# Mutating a minibinder against a DUF882 domain-containing protein

Target sequence: MTEEQYKGLSNFGWNERDIKGRLLRDQIDRISNHFIKRLDLAITDAKQYHGRREGQFIVYDFTLDRHNPDGYHPRGRAADGAFRGLGFLESYIIIDRWRLGGFGIYPHTQPDRIIHIDNRGSFRASRWVRTKTEYKYDPIFFYEQLVFNRLLSD

Starting binder sequence: HKTDAEKYLIDLGSKAALKIIYTKAIVNKIPMSEEEISAIVRKGYDLGTEFYEQNKDNGPIDLDKHYEFLRERL

In silico complex, binder last:
């Protein structure tokens, strides 16, 4: 994406940093404009529905951490992060509403509630749970984990 | 093997189950055991699978009929 496109975002400031202190604008040439615009709309939706603070998206990575070279992160089509005040269940509801096709939860990273989001097509949608030891793609387990983690945090 | 689109259509049953659980346990704060939650999630998936299997050879899947099928049985 261009600097002009980045400045047009509602939820990412010019001096925005990820959790490791890295400037997001330093990697904008690698980030897909289409992906981040949809993510930006999803964050606005989260803020409108749950509150500005709760809907804030805390960035862990876009393109800078080590990722599978064939994956969505090196292509600028994925983000790892967390909605500040949302658990996995509410995060899933927002992300699924915006047709963001890849969504993974990382419960072993608690209390951070880290999620993965990407913009693979909605018909190529993939949902997973990363346990301490493996990726699990069983849809029943995924939906159970959304609910169990939400209820336990109460 | 099922395409990504077919998996999506089957998964709509699990999403319908999630909506029921969210409304009951989180919005209305009615207690649900882990066993009750797991049973509803599985039922939603099985119903989604059932609808797909019954209709996959009958032309394009009608999403309104799919939704109605789930609503009547969940």
């Amino acid at each position: 994406m261009t600097e002009e496109q980045y400045k047009g975002l509602s939820n990412f400031g010019w001096n925005e940093r990820d959790i490791k202190g890295r400037l997001l604008r330093d990697q904008i040439d690698r980030i897909s404009n289409h992906f981040i615009k949809r993510l930006d709309l999803a964050i606005t939706d989260a803020k409108q529905y749950h509150g500005r603070r709760e809907g804030q998206f805390i960035v862990y990575d876009f393109t800078l951490d080590r990722h599978n070279p064939d994956g969505y992160h090196p292509r600028g089509r994925a983000a790892d992060g967390a909605f500040r005040g949302l658990g996995f269940l509410e995060s899933y509801i927002i992300i699924d509403r915006w047709r963001l096709g890849g969504f993974g939860i990382y419960p072993h990273t608690q209390p951070d509630r880290i999620i993965h989001i990407d913009n693979r097509g909605s018909f190529r949608a993939s949902r997973w749970v990363r346990t301490k030891t493996e990726y699990k793609y069983d849809p029943i387990f995924f939906y159970e984990q959304l609910v169990f983690n939400r209820l336990l945090s109460d | 093997h099922k395409t990504d689109a077919e998996k999506y259509l089957i998964d709509l049953g699990s999403k319908a189950a999630l909506k029921i659980i969210y409304t009951k346990a989180i919005v209305n704060k009615i207690p649900m055991s882990e066993e009750e939650i797991s049973a509803i999630v599985r039922k939603g998936y099985d119903l989604g699978t059932e609808f797909y299997e019954q209709n996959k050879d009958n032309g394009p899947i009608d999403l309104d009929k799919h939704y109605e099928f789930l609503r009547e049985r969940l």

The target was a DUF882 domain-containing protein from a marine sediment metagenome, and the binder was a 74-residue minibinder. All structures were models, and every effect on binding was predicted by scoring them, not measured.

The site was largely helical. Its hydrophobic side chains included the target's Leu89, Tyr92 and Ile93 on one stretch and Pro139, Ile140, Tyr143, Val147 and Phe148 on another. Asp96, Arg127 and Glu144 supplied charges, and a loop presented Phe123. The starting binder's first helix ran from that loop past Tyr143 toward Leu89, while its second lay along Ile140, Glu144 and Phe148.

Each variant was built on the best design so far, the incumbent, and compared with it.

## Variant 1: D11E + L18V

The modelled interaction got weaker with D11E + L18V, and the starting design stayed the incumbent. In the binder's first helix, Glu11 kept the hydrogen bond and packing that Asp11 had made with the target's Tyr143. Leu18 had reached the target's Leu89, Tyr92 and Tyr143, but the shorter Val18 reached only Tyr143. The binder's Asp4 also lost the target's Phe123, and its Val41 lost Tyr143. Poorer filling around position 18 was a plausible cause, although neither mutation was tested alone.

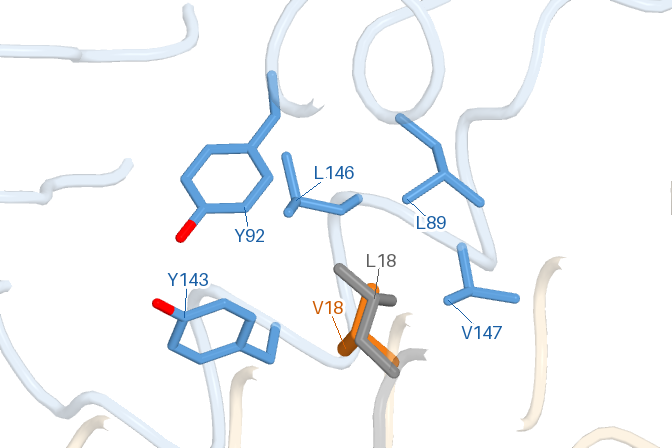
L18V beside the target's Leu89, Tyr92 and Tyr143, with the old side chain in gray, the new one in orange and target residues in blue. Here and below, any dashes link polar atoms that lie close in one sampled model; only those that persist from model to model count as bonds in the text.

## Variant 2: L18I + Y22L

L18I + Y22L was predicted to destabilize the complex greatly and was dropped. The binder's Leu18 and Tyr22, a helical turn apart, had together covered the target's Leu89, Glu90, Tyr92, Ile93 and Tyr143. The variant could not be placed reliably, so its contacts were unknown. Both replacements were hydrophobic, which suggested that shape mattered here too: isoleucine branches closer to the backbone than leucine, and leucine lacks tyrosine's broad ring.

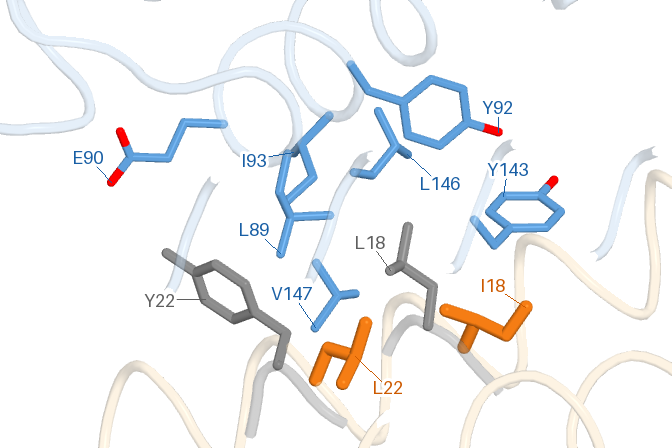
L18I and Y22L near the target's Leu89, Glu90, Tyr92, Ile93 and Tyr143.

## Variant 3: L18Y + I26V

Computed binding fell steeply with L18Y + I26V, which was rejected. Again the model settled on no dependable arrangement. A tyrosine may have been too large for the space the binder's Leu18 occupied among the target's Leu89, Tyr92 and Tyr143. Valine also shortened the binder's Ile26, which had rested against the target's Arg150, so the blame could not be assigned.

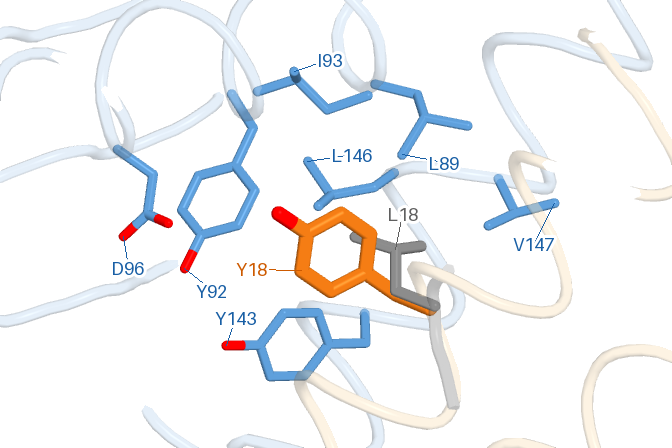
L18Y among the target's Leu89, Tyr92, Ile93 and Tyr143.

## Variant 4: K15R

K15R was inferior by the score and was not kept. Lys15, in the binder's first helix, had formed a salt bridge with the target's Asp96 and lain against Tyr143, close to the like charge of Arg127. Arg15 kept the bridge and the nearby positive charge, but packed against Asp96 instead of Tyr143. Lysine's slimmer chain apparently suited the job of reaching the acid while staying on the aromatic ring.

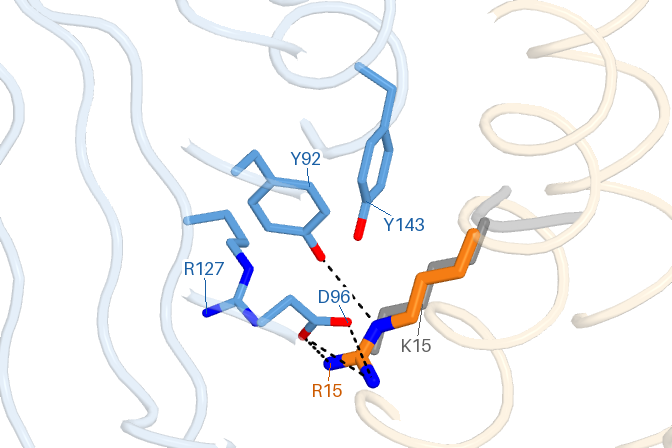
K15R with the target's Tyr92, Asp96, Arg127 and Tyr143.

## Variant 5: R42K

R42K brought a large predicted gain and became the incumbent. In the binder's second helix, Lys42 touched the target's Ile140 just as Arg42 had. Elsewhere, the binder's Ile10 gained the target's Pro139, while its Tyr22 lost Glu90. A small resettling of the helices may have helped, but these contacts did not explain the size of the effect.

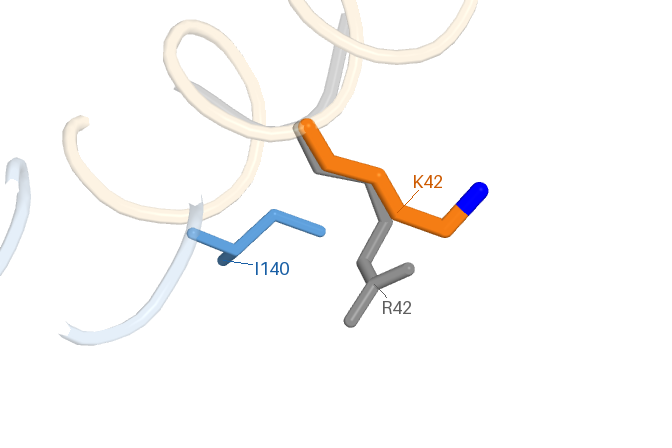
R42K next to the target's Ile140.

## Variant 6: E34A + V41F

The modelled interaction got stronger with E34A + V41F, and both second-helix mutations were carried forward. The binder's Ala34 still met the target's Phe148, as Glu34 had. Val41 had contacted the target's Ile140, Tyr143 and Glu144; Phe41 gave up Ile140 and extended to Val147. The ring may have covered this hydrophobic surface better, and removing a charge beside Phe148 may also have helped. Their contributions were not separated.

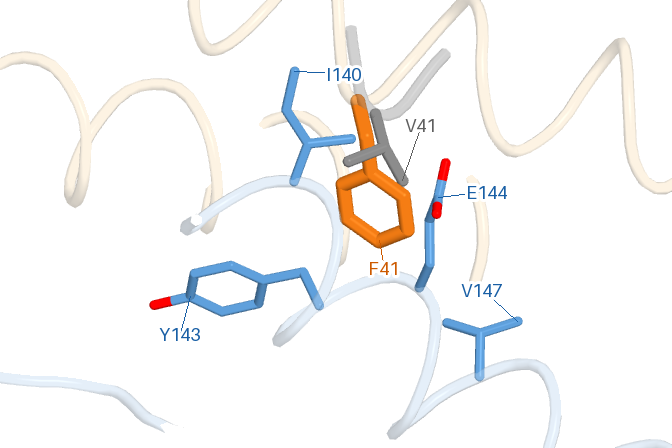
V41F against the target's Ile140, Tyr143, Glu144 and Val147.

## Variant 7: K42M

K42M produced a large predicted loss and was discarded. The binder docked differently, with Met42 on the target's Val147, whereas Lys42 had touched Ile140. Methionine resembles lysine in shape but lacks its charge, and may have drawn this face toward another hydrophobic patch. Charge alone could not account for the position's preference, since arginine had also been predicted to do much worse than lysine.

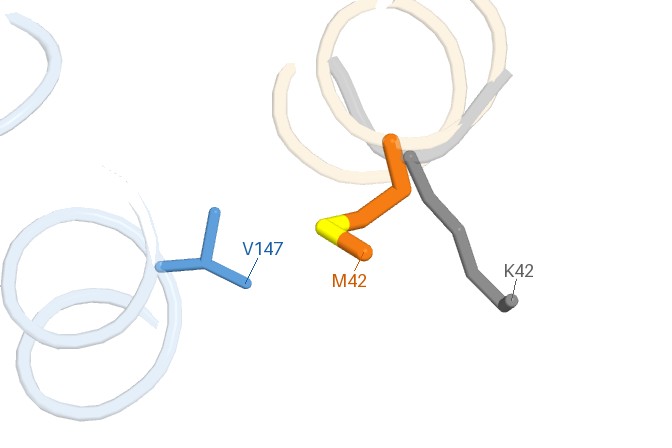
K42M near the target's Val147, with the old binder laid onto the new pose.

## Variant 8: D4P + D11E

D4P + D11E was far inferior by the score, leaving the incumbent in place. No trustworthy complex emerged. In the incumbent, the binder's Asp4 touched the target's Phe123, while its Asp11 made a salt bridge with Arg127 and a hydrogen bond to Tyr143, despite lying near the negative Asp96. Proline might have disturbed the start of the first helix, or the longer glutamate might have fitted these polar partners poorly. Glu11 had kept the hydrogen bond in variant 1, so it was not clearly responsible.

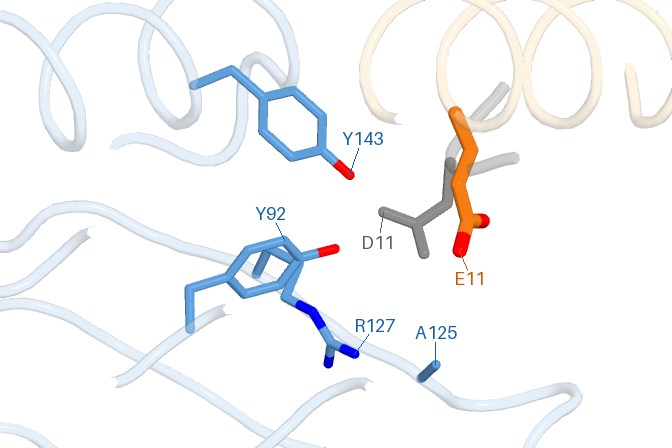
D11E near the target's Tyr92, Ala125, Arg127 and Tyr143.

## Variant 9: D11N + A25Q

Computed binding went down sharply with D11N + A25Q, and neither mutation was retained. The binder's position on the target became uncertain. Asparagine can still form hydrogen bonds, but lacks the charge with which the binder's Asp11 paired with the target's Arg127. Glutamine put a longer, polar side chain where the binder's Ala25 had only grazed the target's Leu151. Either change could have been costly.

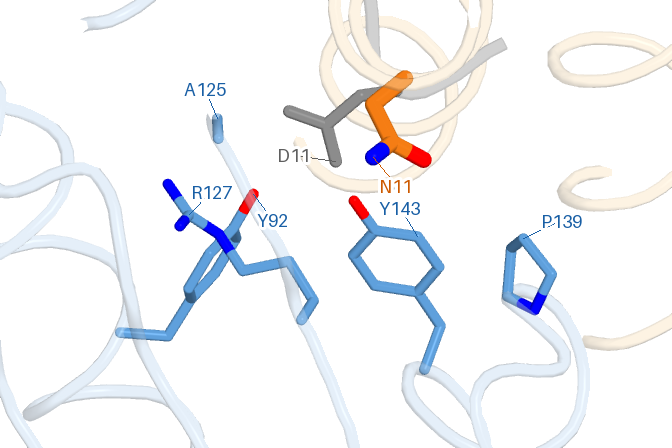
D11N with the target's Tyr92, Arg127, Pro139 and Tyr143.

## Variant 10: I21R + A25R

I21R + A25R was predicted to destabilize the complex severely and was set aside. The binder's Ile21 had rested on the target's Val147, with Ala25 at the edge of the target's Leu151. The variant gave no reliable docking to inspect. Two long, charged side chains facing aliphatic residues would probably have been hard to accommodate, since burying a charge without a partner is expensive.

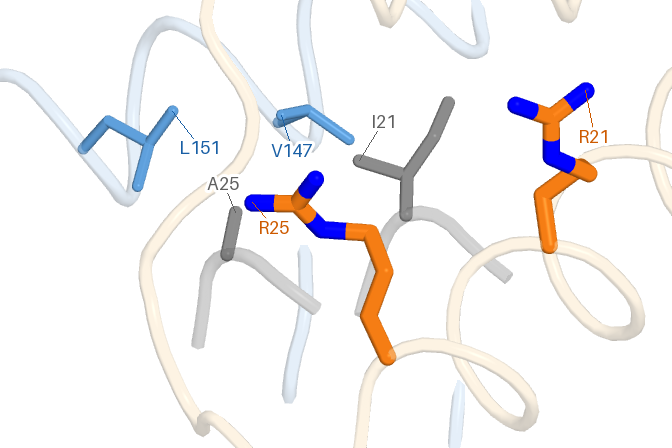
I21R and A25R near the target's Val147 and Leu151, with the variant laid onto the earlier design's pose.

## Variant 11: S14M + A34Q

S14M + A34Q was superior by the score and became the new incumbent. Ser14, in the binder's first helix, had touched only the target's Tyr143, whereas Met14 also reached Pro139 and Ile140. The binder's Gln34 kept alanine's contact with the target's Phe148, and its Asp11 no longer sat close to the target's Asp96. A flexible hydrophobic chain filling the space beside Pro139 was the most visible explanation, though the two mutations shared the result.

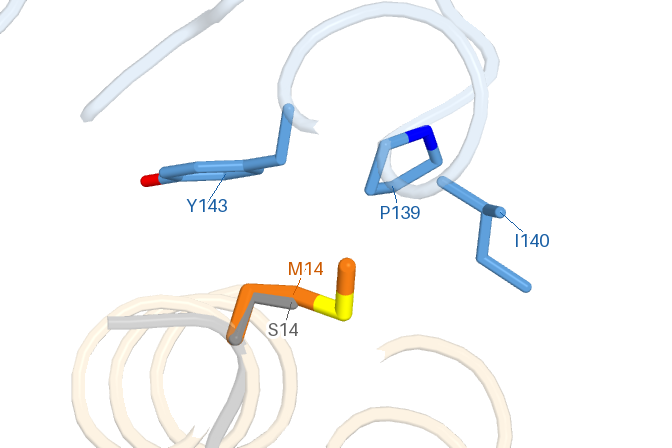
S14M beside the target's Pro139, Ile140 and Tyr143.

## Variant 12: M14A + I40M

The modelled interaction weakened with M14A + I40M, so the incumbent stood. The binder's Ala14 retained the target's Tyr143 but fell short of Pro139 and Ile140, much as serine had. Neither isoleucine nor methionine at binder position 40 made a consistent contact with the target. This supported a role for Met14's reach, without excluding an effect of position 40 on the binder's own fold.

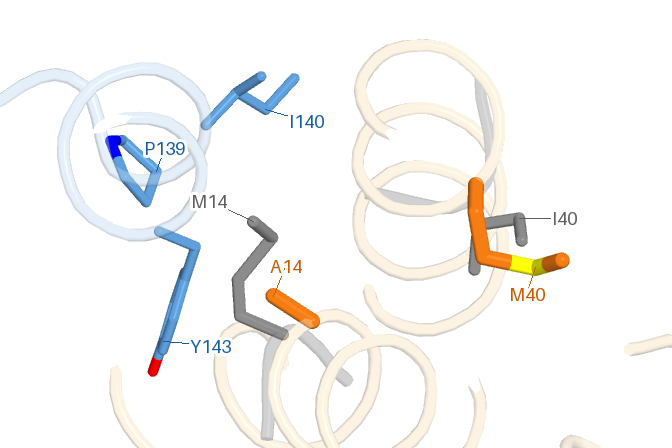
M14A and I40M, shown with the target's Pro139, Ile140 and Tyr143.

## Variant 13: Y8I + I37T

Y8I + I37T gave a predicted loss and was not adopted. The binder's Tyr8 had covered the target's Ser122 and Phe123, but Ile8 kept only Phe123, and the binder's Asp4 lost its contact with that residue. In the second helix, the smaller, more polar Thr37 merely brushed the target's Val147 and Phe148, where Ile37 had packed. Thinner coverage of either patch could have explained the result.

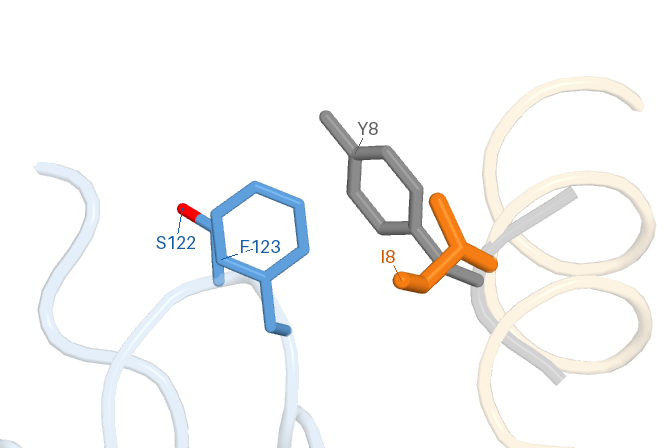
Y8I at the target's Ser122 and Phe123.

## Variant 14: Y22R + F41W

Computed binding dropped a long way with Y22R + F41W, and the pair was rejected. The binder's Arg22 held on to the target's Ile93 but lost Leu89, which Tyr22 had covered. Trp41 added the target's Ile140 to the contacts of Phe41, and the binder's Lys15 gained packing against the target's Asp96. However, the binder's Gln34 lost the target's Phe148, and its Ile37 lost both Val147 and Phe148. The larger ring may have propped that end of the second helix away from the target.

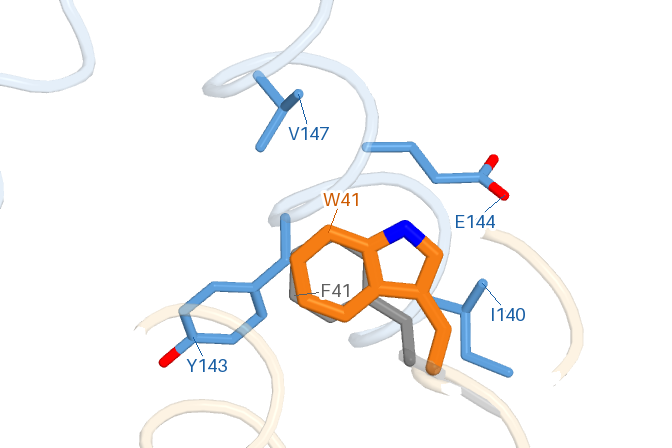
F41W with the target's Ile140, Tyr143, Glu144 and Val147.

## Variant 15: D4V + M14E

D4V + M14E was far inferior by the score and went no further. The model could not position this binder with confidence. Glutamate put a charge where the binder's Met14 had lain among the target's Pro139, Ile140 and Tyr143, probably a poor match for that nonpolar surface. Valine simultaneously replaced the binder's Asp4 beside the target's Phe123, removing an acid of the kind that often stabilizes the start of a helix.

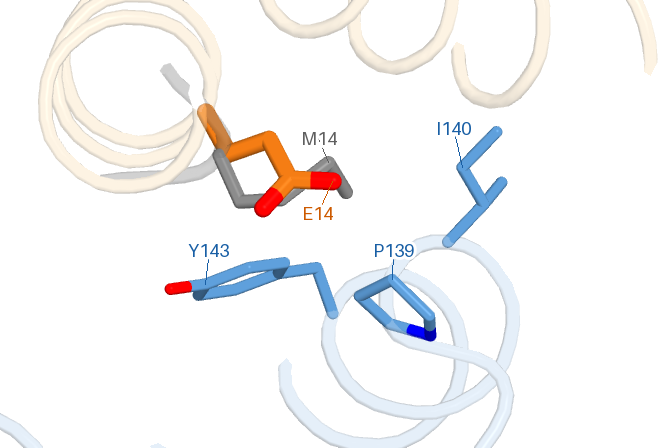
M14E near the target's Pro139, Ile140 and Tyr143.

## Variant 16: I10Y + Y45W

A large predicted loss followed I10Y + Y45W, and the incumbent was unchanged. The binder's Tyr10 did not maintain Ile10's contact with the target's Pro139, while Trp45 touched Pro139 and Ile140 as Tyr45 had. The binder's Asp4 gained the target's Arg124, but its Asp11 came close to the target's Asp96 again. Lost packing and renewed repulsion may have contributed, though they hardly explained so large a change.

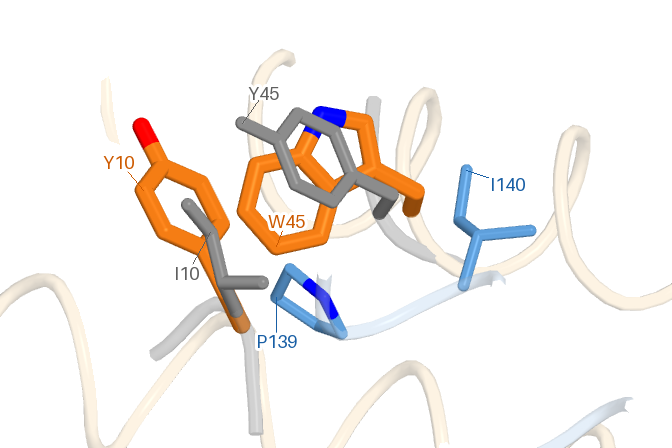
I10Y and Y45W around the target's Pro139 and Ile140.

## Variant 17: F41W

F41W alone made the modelled interaction much weaker and was not kept. The binder's Trp41 again added the target's Ile140 to Tyr143, Glu144 and Val147. Again the binder's Gln34 lost the target's Phe148, and its Ile37 lost Val147 and Phe148. Tryptophan was therefore enough to cause those losses without Y22R. It appeared too bulky, gaining local contact at its neighbours' expense.

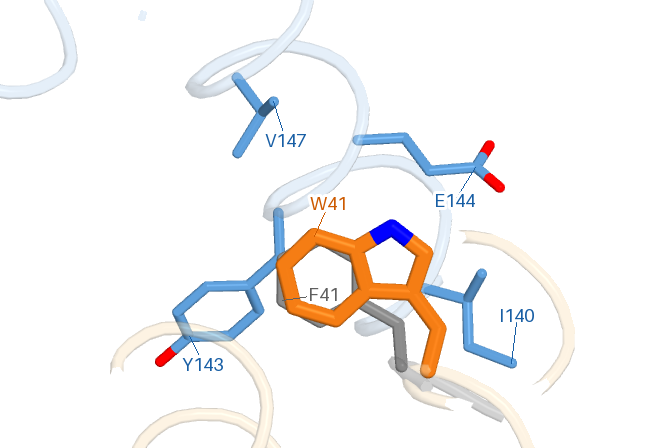
F41W alone against the target's Ile140, Tyr143, Glu144 and Val147.

## The final design

Variant 11 was the best design overall, differing from the start by S14M + E34Q + V41F + R42K. Its interface was modelled with confidence, and its predicted binding was far stronger than that of the starting design.

Final binder sequence: HKTDAEKYLIDLGMKAALKIIYTKAIVNKIPMSQEEISAIFKKGYDLGTEFYEQNKDNGPIDLDKHYEFLRERL

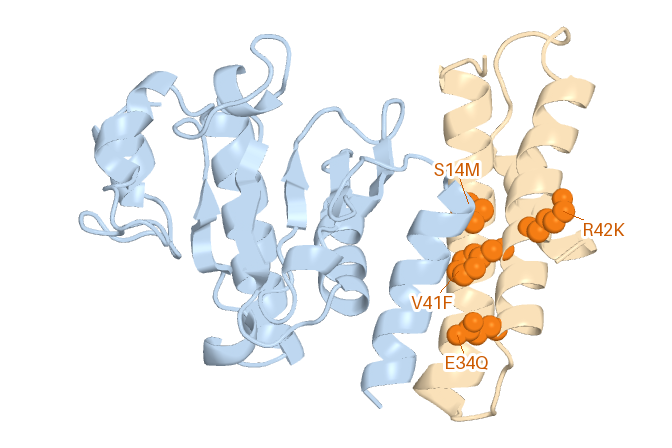
The final complex, with the target in pale blue, the binder in pale orange and the side chains that differ from the start as orange spheres.

## What this target wants from a binder

The predictions favored closely fitted hydrophobic side chains around the target's Tyr143. In the binder's first helix, that meant a long nonpolar Met14 reaching the target's Pro139 and Ile140, with Ile10 beside Pro139. The binder's Leu18 and Tyr22 covered the target's Leu89 patch, its Ile21 met Val147, and its Tyr8 lay on the Phe123 loop. In the second helix, the binder's Phe41 and Ile37 covered the target's surface from Tyr143 to Phe148, while its Tyr45 rested on Pro139 and Ile140. Most of these preferences came from paired mutations and remained tentative.

The favored polar residues were the binder's Asp11, paired with the target's Arg127 and Tyr143, and its Lys15, paired with Asp96. The binder's Ser38 hydrogen-bonded to the target's Glu144 but was never varied. At binder position 42, lysine was strongly preferred to arginine and methionine, although it was not among the final interface contacts and the reason stayed unclear.

The predictions argued most directly against tryptophan at binder position 41, methionine at 42 and arginine at 15 or 42. With less certainty, they disfavored reshaping Leu18, shrinking Met14 or Ile37, altering Asp11, and placing charges at 14, 21, 22 or 25, which faced hydrophobic target residues. Added bulk was favored only where the neighbouring side chains kept their hold on the target.